# Substitutions in a nanobody against YmaF

The target was YmaF from Sporomusaceae, possibly a single domain of it.

Target sequence: MSEEQERKPGHEDNEGRRGVHVHGYNTLTEVADEHQHVIMGVSAPARLAEGSHIHRVRGRTSFHVDHWHWYDVLSGPAVAMPGGQHIHYFAGETSFDDNHTHDYSGVLGLSPDVMDDDCDDDKYYMMKPKYPKRD

Starting nanobody, numbered sequentially: QVQLVESGGGLVQPGGSLRLSCAASGSYSRILTAGWYRQAPGEQRESVASMLSNGQTNYADSVKGRFTISRDNAKNTVALQMNSLKPEDTAVYYCHALLALGRPPGNYWGQGTQVTVSS

Backbone model:
């Protein structure tokens, strides 16, 4: 029950809060049944898979032509980008609704990489804002 | 199901070259991305190079200009040419593919191949 989780908030919160960053996304499905839907939103926080981090991407498509679809996939691993940032790719097939599905693919937008030389990332994110260096 | 098998790792001196290859086998759906990642002991797995299905490539800053990803659709393989190798490139290198369609869609990883750059 939720009450036992409240009794151990620090323990579970500390272990579950690593990699708290998220990514925004905005894409169109492929055309199916002569229409498209928008897939947009914010990913779930990062989670580790096989030594790399990934994000769950789920939600409802836009409502169009009198229906919507569900989408629910795991992204690919981080793809490094310039400036200490990264992206992820995601792809899948929507739920079957209104007698069809749509294929989709997209990009989880830029988010910062792990902090510089701090060995305790949880403390670093909670204690220090990131500002440009004054050189 | 898709299975990925890496080959081509080994021991090489600084400044040397290696070519890694990744062969995909089994039934598959559309591959959205394929690429290479590496992991040194005690570190997280990091992006090295990726290629989208349309041929667009992306490289980590630390390898740009030295490494080249390529794809051979006839042999269903993805390769990583590694030139001007440095000791910092020492790691286990993993092939990765993201499937857009199929059962199940998602991430597929090879078992890894060791690359060691040492004099």

All structures and binding effects described here came from computational prediction, not from experiment.

## Design 1: T33V and A100R

Thr33 in CDR1 rested against target Tyr89, and Ala100 in CDR3 grazed target Ala91 and Gly92. The variant was expected to bind far more weakly than its parent, the starting nanobody. It had no reliable pose, so neither the lost hydroxyl nor the bulky arginine could be singled out.

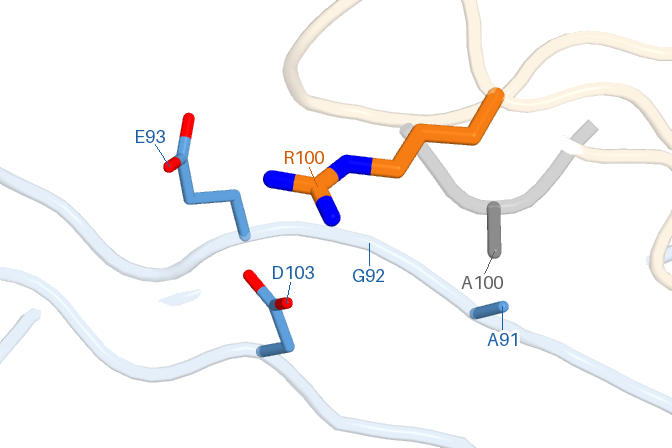
A100R overlaid on the parent's pose near target Ala91, Gly92, Glu93 and Asp103, with the old side chain gray, the new one orange and target residues blue. Each close-up shows one of several predicted models, with close polar atoms joined by dashes; some don't hold up in repeat predictions, and the text doesn't count them.

## Design 2: L32I and L98V

Leu32 in CDR1 contacted target Ser105, and Leu98 in CDR3 lay against target Tyr89 and Phe90. Of parent and variant, the parent was the better predicted binder. Ile32 only brushed Ser105, Val98 lost Phe90, and the pose shifted. These β-branched side chains may have lacked leucine's reach.

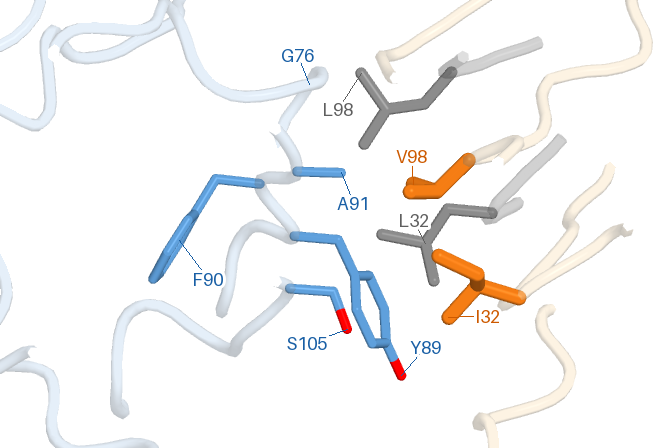
L32I and L98V with target Tyr89, Phe90 and Ser105.

## Design 3: L32W and S50F

Leu32 met target Ser105, while Ser50 in CDR2 skimmed target Val79. With these substitutions, the modelled interface became weaker. Trp32 added target Tyr89 and Ala91, and Phe50 covered Val79 and Tyr89, but framework Arg45 lost its hold on target Glu50. Accommodating both rings may have strained that edge of the interface.

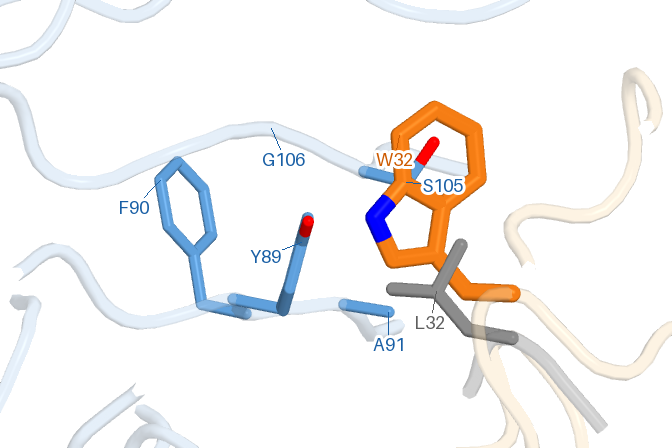
L32W with target Tyr89, Ala91 and Ser105.

## Design 4: L98F and N107V

Leu98 sat against target Tyr89 and Phe90, and Asn107 in CDR3 hydrogen-bonded to the backbone of target Ser75. The variant was predicted to be strongly affinity-lowering. No dependable pose emerged. Valine cannot make that side-chain hydrogen bond, though crowding by Phe98 was also possible.

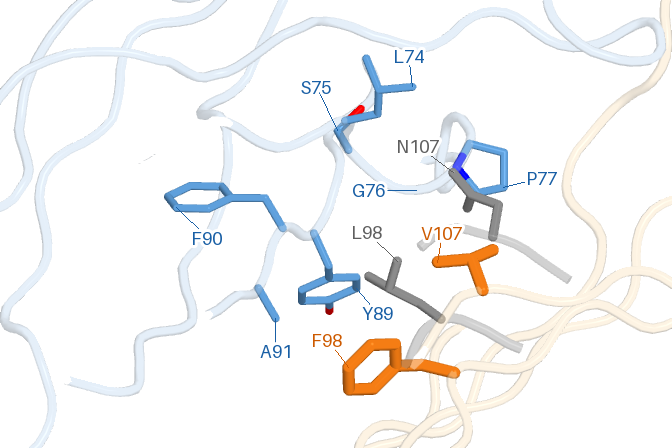
L98F and N107V overlaid on the parent's pose near target Ser75, Tyr89 and Phe90.

## Design 5: R30S and N107L

Arg30 in CDR1 had no consistent partner, whereas Asn107 bonded to the backbone of target Ser75. One would expect much weaker binding from this variant than from the parent. Its placement was again uncertain, and suspicion fell on replacing an interface amide with a nonpolar group.

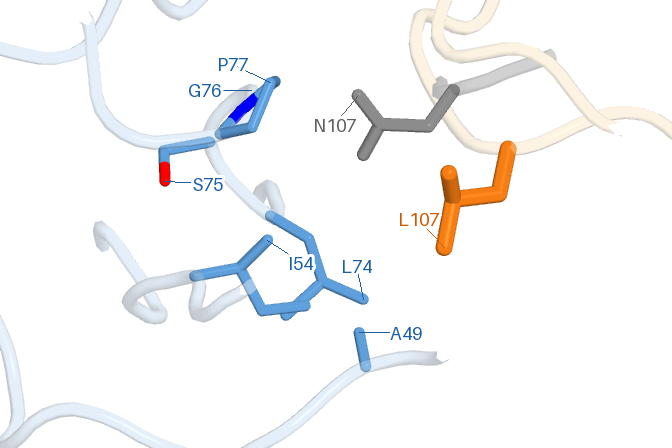
N107L with target Leu74, Ser75 and Gly76.

## Design 6: L32Y and P104R

Leu32 touched target Ser105, and Pro104 in CDR3 made no lasting contact. Of the two designs, the better predicted binder was the variant. Tyr32 spanned target Ala91 and Ser105, while binder Arg104 and Arg30 formed salt bridges with target Glu93 and Glu30, respectively. Broader ring packing, charge pairing or both could have helped. This design became the parent.

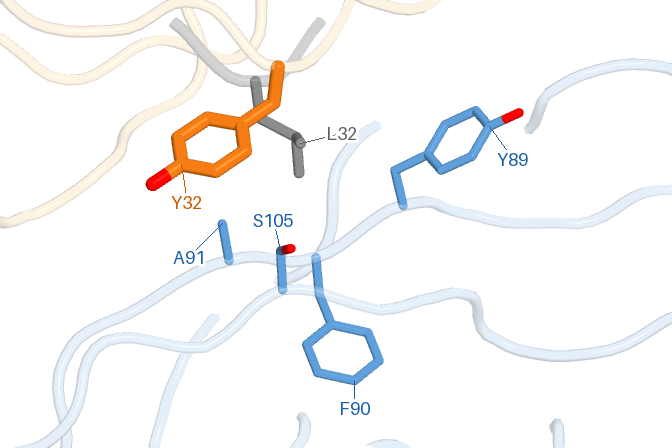
L32Y with target Ala91 and Ser105.

## Design 7: L98Q and R104H

Leu98 contacted target Tyr89 and Phe90, and Arg104 paired with target Glu93. Under these substitutions, the interface was computed to weaken. His104 lost the salt bridge. Gln98 reached target Gly76 and hydrogen-bonded to the Tyr89 backbone but gave up Phe90, perhaps a poor exchange for hydrophobic packing.

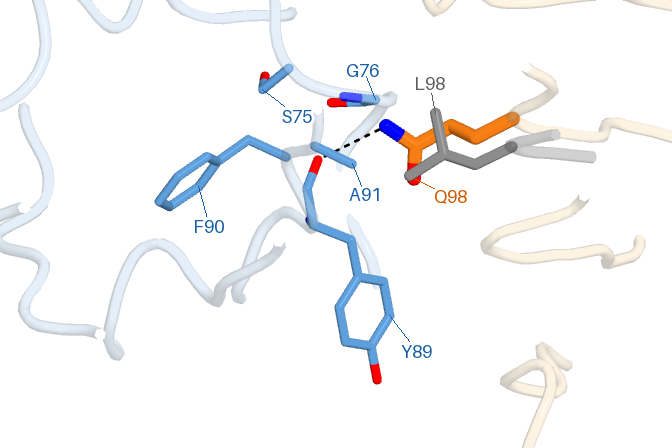
L98Q with target Gly76, Tyr89 and Phe90.

## Design 8: T33D and R103Y

Thr33 lay on target Tyr89, and Arg103 in CDR3 had a salt bridge to target Glu93. The prediction classed the variant as sharply affinity-lowering. No trustworthy pose was found. Placing a carboxylate against an aromatic ring and removing a charge pair were both plausible costs.

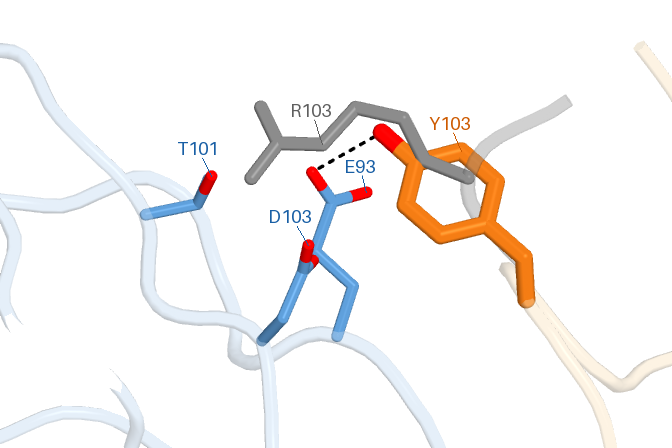
R103Y with target Glu93, Thr101 and Asp103.

## Design 9: Y59T and N107L

Tyr59 in CDR2 had no stable target contact, and Asn107 bonded to the backbone of target Ser75. The variant was expected to bind far less tightly than the parent. Thr59 remained unengaged, while Leu107 settled on target Tyr89 and Phe90 in a shifted pose that cost binder Leu52 its Tyr89 contact. The asparagine's hydrogen bond may have helped position the loop.

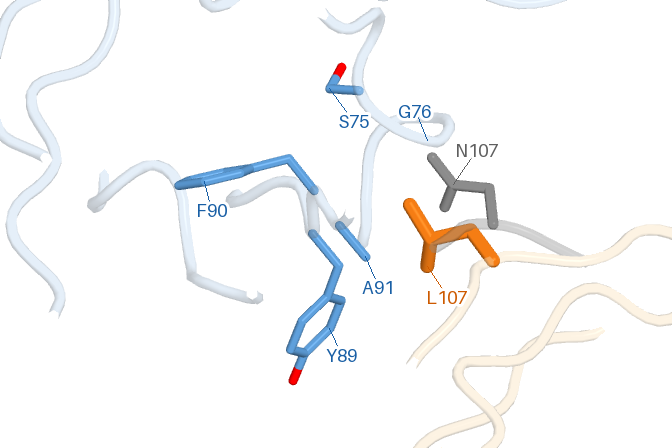
N107L with target Ser75, Tyr89 and Phe90, the parent overlaid on the new pose.

## Design 10: R104P and P105S

Arg104 paired with target Glu93, and Pro105 in CDR3 rested on target Ala91 and Gly92. Neither parent nor variant was clearly the better predicted binder. Both new residues lacked steady contacts, so the old ones seemed dispensable here. That pointed toward Tyr32 in design 6 and Gln98 in design 7 as the influential changes, without isolating either. The parent was retained.

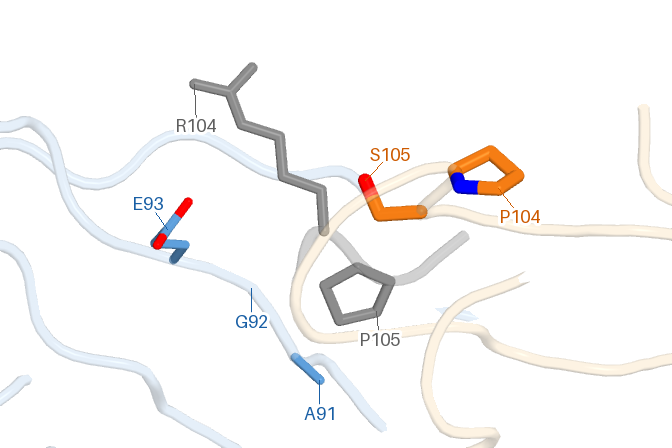
R104P and P105S with target Ala91, Gly92 and Glu93.

## Design 11: L101P and P105N

Leu101 in CDR3 had no persistent contact in this parent, and Pro105 lay on target Ala91 and Gly92. With these substitutions, the modelled interface became stronger. Pro101 met target Glu93, and Asn105 met target Leu74. Binder Leu98 gained target Gly76, and binder Ala100 settled on Ala91.

Arg104 now formed a salt bridge with target Asp72 and a backbone hydrogen bond with Leu74, despite approaching the like-charged target Arg56. Relocating the proline probably reshaped CDR3 to fit these strands. This design became the parent.

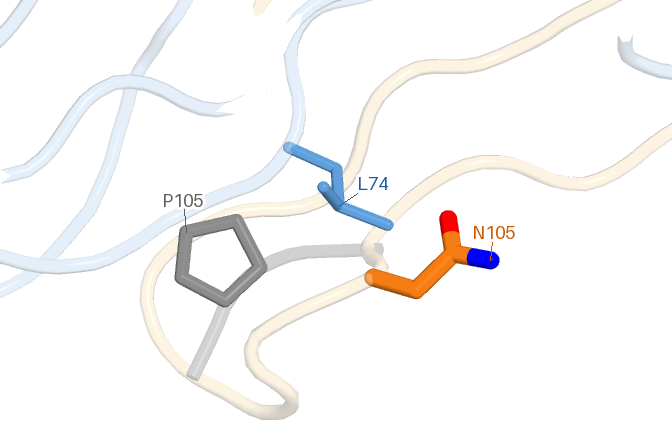
P105N with target Leu74, the parent overlaid on the new pose.

## Design 12: Y32F and N107E

Tyr32 covered target Ala91 and Ser105, and Asn107 bonded to the backbone of target Ser75. The variant was predicted to be severely affinity-lowering. It could not be placed with confidence. Glutamate lacks asparagine's hydrogen-bond donor, although the missing tyrosine hydroxyl might also have mattered.

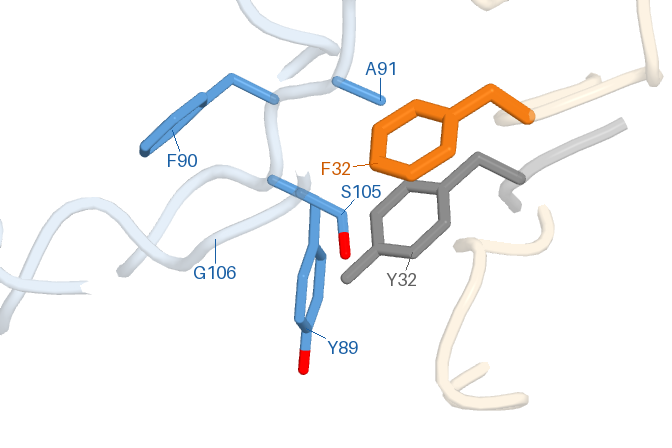
Y32F with target Tyr89, Ala91 and Ser105.

## Design 13: R30A and R104S

Arg30 had no steady partner in this parent, while Arg104 engaged target Asp72, Val73 and Leu74. One would expect this variant to bind more weakly than the parent. Neither new residue held a contact, and binder Ala100 and Asn105 lost theirs. In the reshaped loop, Arg104 had apparently become a useful anchor.

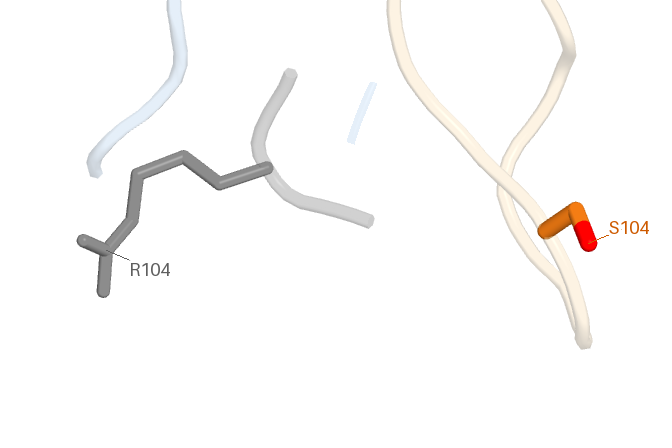
R104S, the parent overlaid on the new pose, with no target residue close enough to draw.

## Design 14: L52I and A100Y

Leu52 in CDR2 contacted target Tyr89, and Ala100 sat on target Ala91. Between parent and variant, the parent was the better predicted binder. Ile52 kept Tyr89, but Tyr100 lay on target Asp103 and Ser105 instead, and binder Arg104 lost its packing against target Asp72. The larger ring may have displaced CDR3.

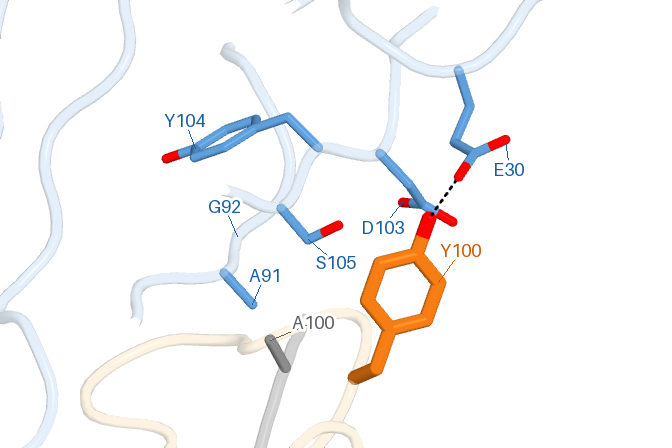
A100Y with target Ala91, Asp103 and Ser105.

## Design 15: S50R and L52D

Ser50 lightly touched target Val79 and Tyr89, and Leu52 leaned on the same tyrosine. Under these substitutions, the interface was computed to become much weaker. No credible pose resulted, plausibly because this largely hydrophobic patch tolerated charged groups poorly.

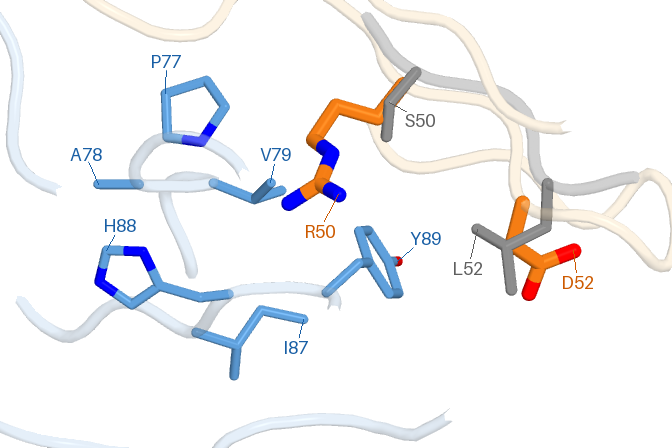
S50R and L52D overlaid on the parent's pose near target Val79 and Tyr89.

## Design 16: N58Y and R104Y

Asn58 in CDR2 grazed target Val79, Ala80, Met81 and Tyr89, while Arg104 held target Asp72, Val73 and Leu74. The prediction marked the variant as strongly affinity-lowering. Tyr58 packed against Met81, but Tyr104 found no stable partner, and binder Asn105 left Leu74. As in design 13, losing the charged anchor probably loosened CDR3.

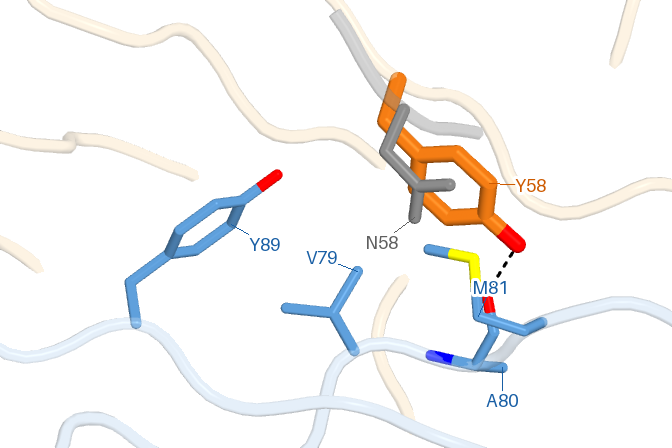
N58Y with target Val79, Ala80, Met81 and Tyr89.

## Design 17: Y32H and T33I

Tyr32 spanned target Ala91 and Ser105, and Thr33 contacted target Tyr89. The variant was expected to bind much more weakly than the parent. His32 kept only Ala91. Ile33 stayed on Tyr89, but binder Leu98 lost both that ring and target Gly76. A smaller ring beside a bulkier neighbor may have disturbed packing between CDR1 and CDR3.

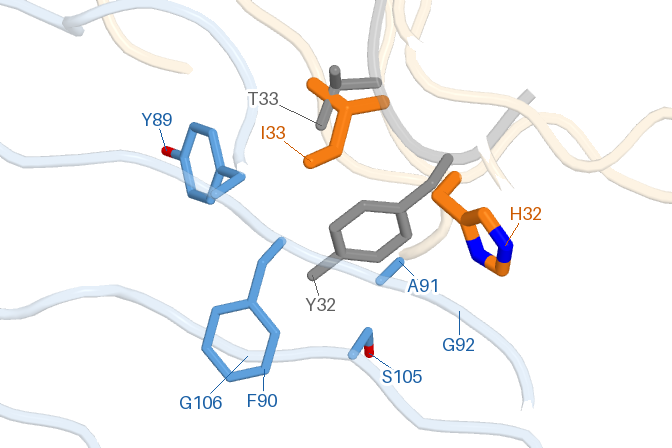
Y32H and T33I with target Tyr89, Ala91 and Ser105.

## Design 18: Y32R and R104K

Tyr32 lay on target Ala91 and Ser105, and Arg104 engaged target Asp72, Val73 and Leu74. Of the two designs, the parent was by far the better predicted binder. Lys104 preserved the salt bridge and backbone hydrogen bond. Arg32 traded Ser105 for target Gly92, and framework Arg45 lost its hydrogen bonds to target Glu50 and Gly51. The binder may have tilted, although neither substitution was tested alone.

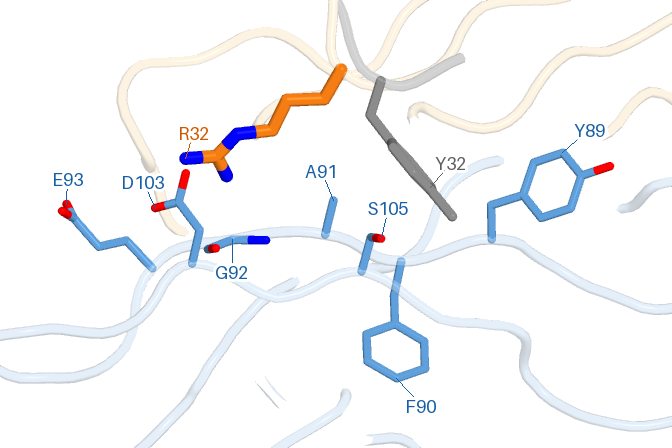
Y32R with target Ala91, Gly92 and Ser105.

## The final design

Design 11 was the best overall, carrying L32Y, L101P, P104R and P105N. It was predicted to bind far better than the starting nanobody, with a confidently modelled interface.

Final sequence: QVQLVESGGGLVQPGGSLRLSCAASGSYSRIYTAGWYRQAPGEQRESVASMLSNGQTNYADSVKGRFTISRDNAKNTVALQMNSLKPEDTAVYYCHALLAPGRRNGNYWGQGTQVTVSS

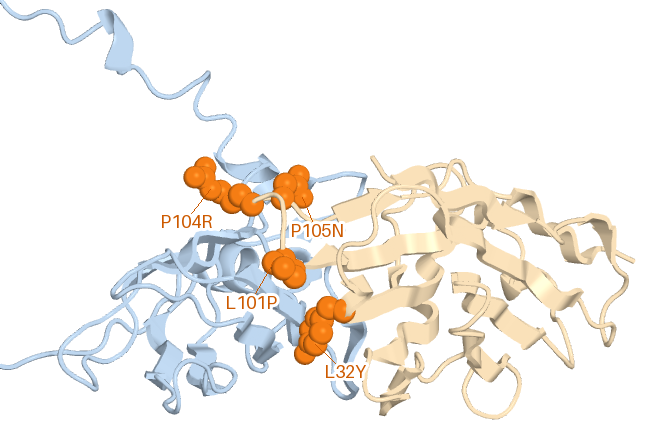
The final complex, with the target pale blue, the binder pale orange and side chains that differ from the start as orange spheres.

## What the target wants from a binder

The predictions favored uncharged packing around target Tyr89, Phe90 and Ala91, supplied by binder Thr33, Leu52, Leu98 and a small Ala100. Tyrosine at binder position 32, spanning target Ala91 and Ser105, appeared in both improved designs.

Along target residues 72 to 75, they favored polar anchoring: a positive side chain at binder position 104 for Asp72, and Asn107 for the Ser75 backbone. The Asp72 pairing appeared once CDR3 carried Pro101 and Asn105.

The framework also carried the modelled interface. Binder Arg45 held target Glu50 and Gly51, binder Tyr37 and Ser47 hydrogen-bonded to the backbone within target residues 77 to 80, and binder Trp109 joined CDR3's His96 against target Pro77.

The predictions disfavored designs that replaced Asn107, Leu98 or Thr33, enlarged Ala100, or put charges beside target Tyr89. Added contacts did not compensate when Arg45 let go. Because substitutions always came in pairs, these preferences remained inferences for any single position.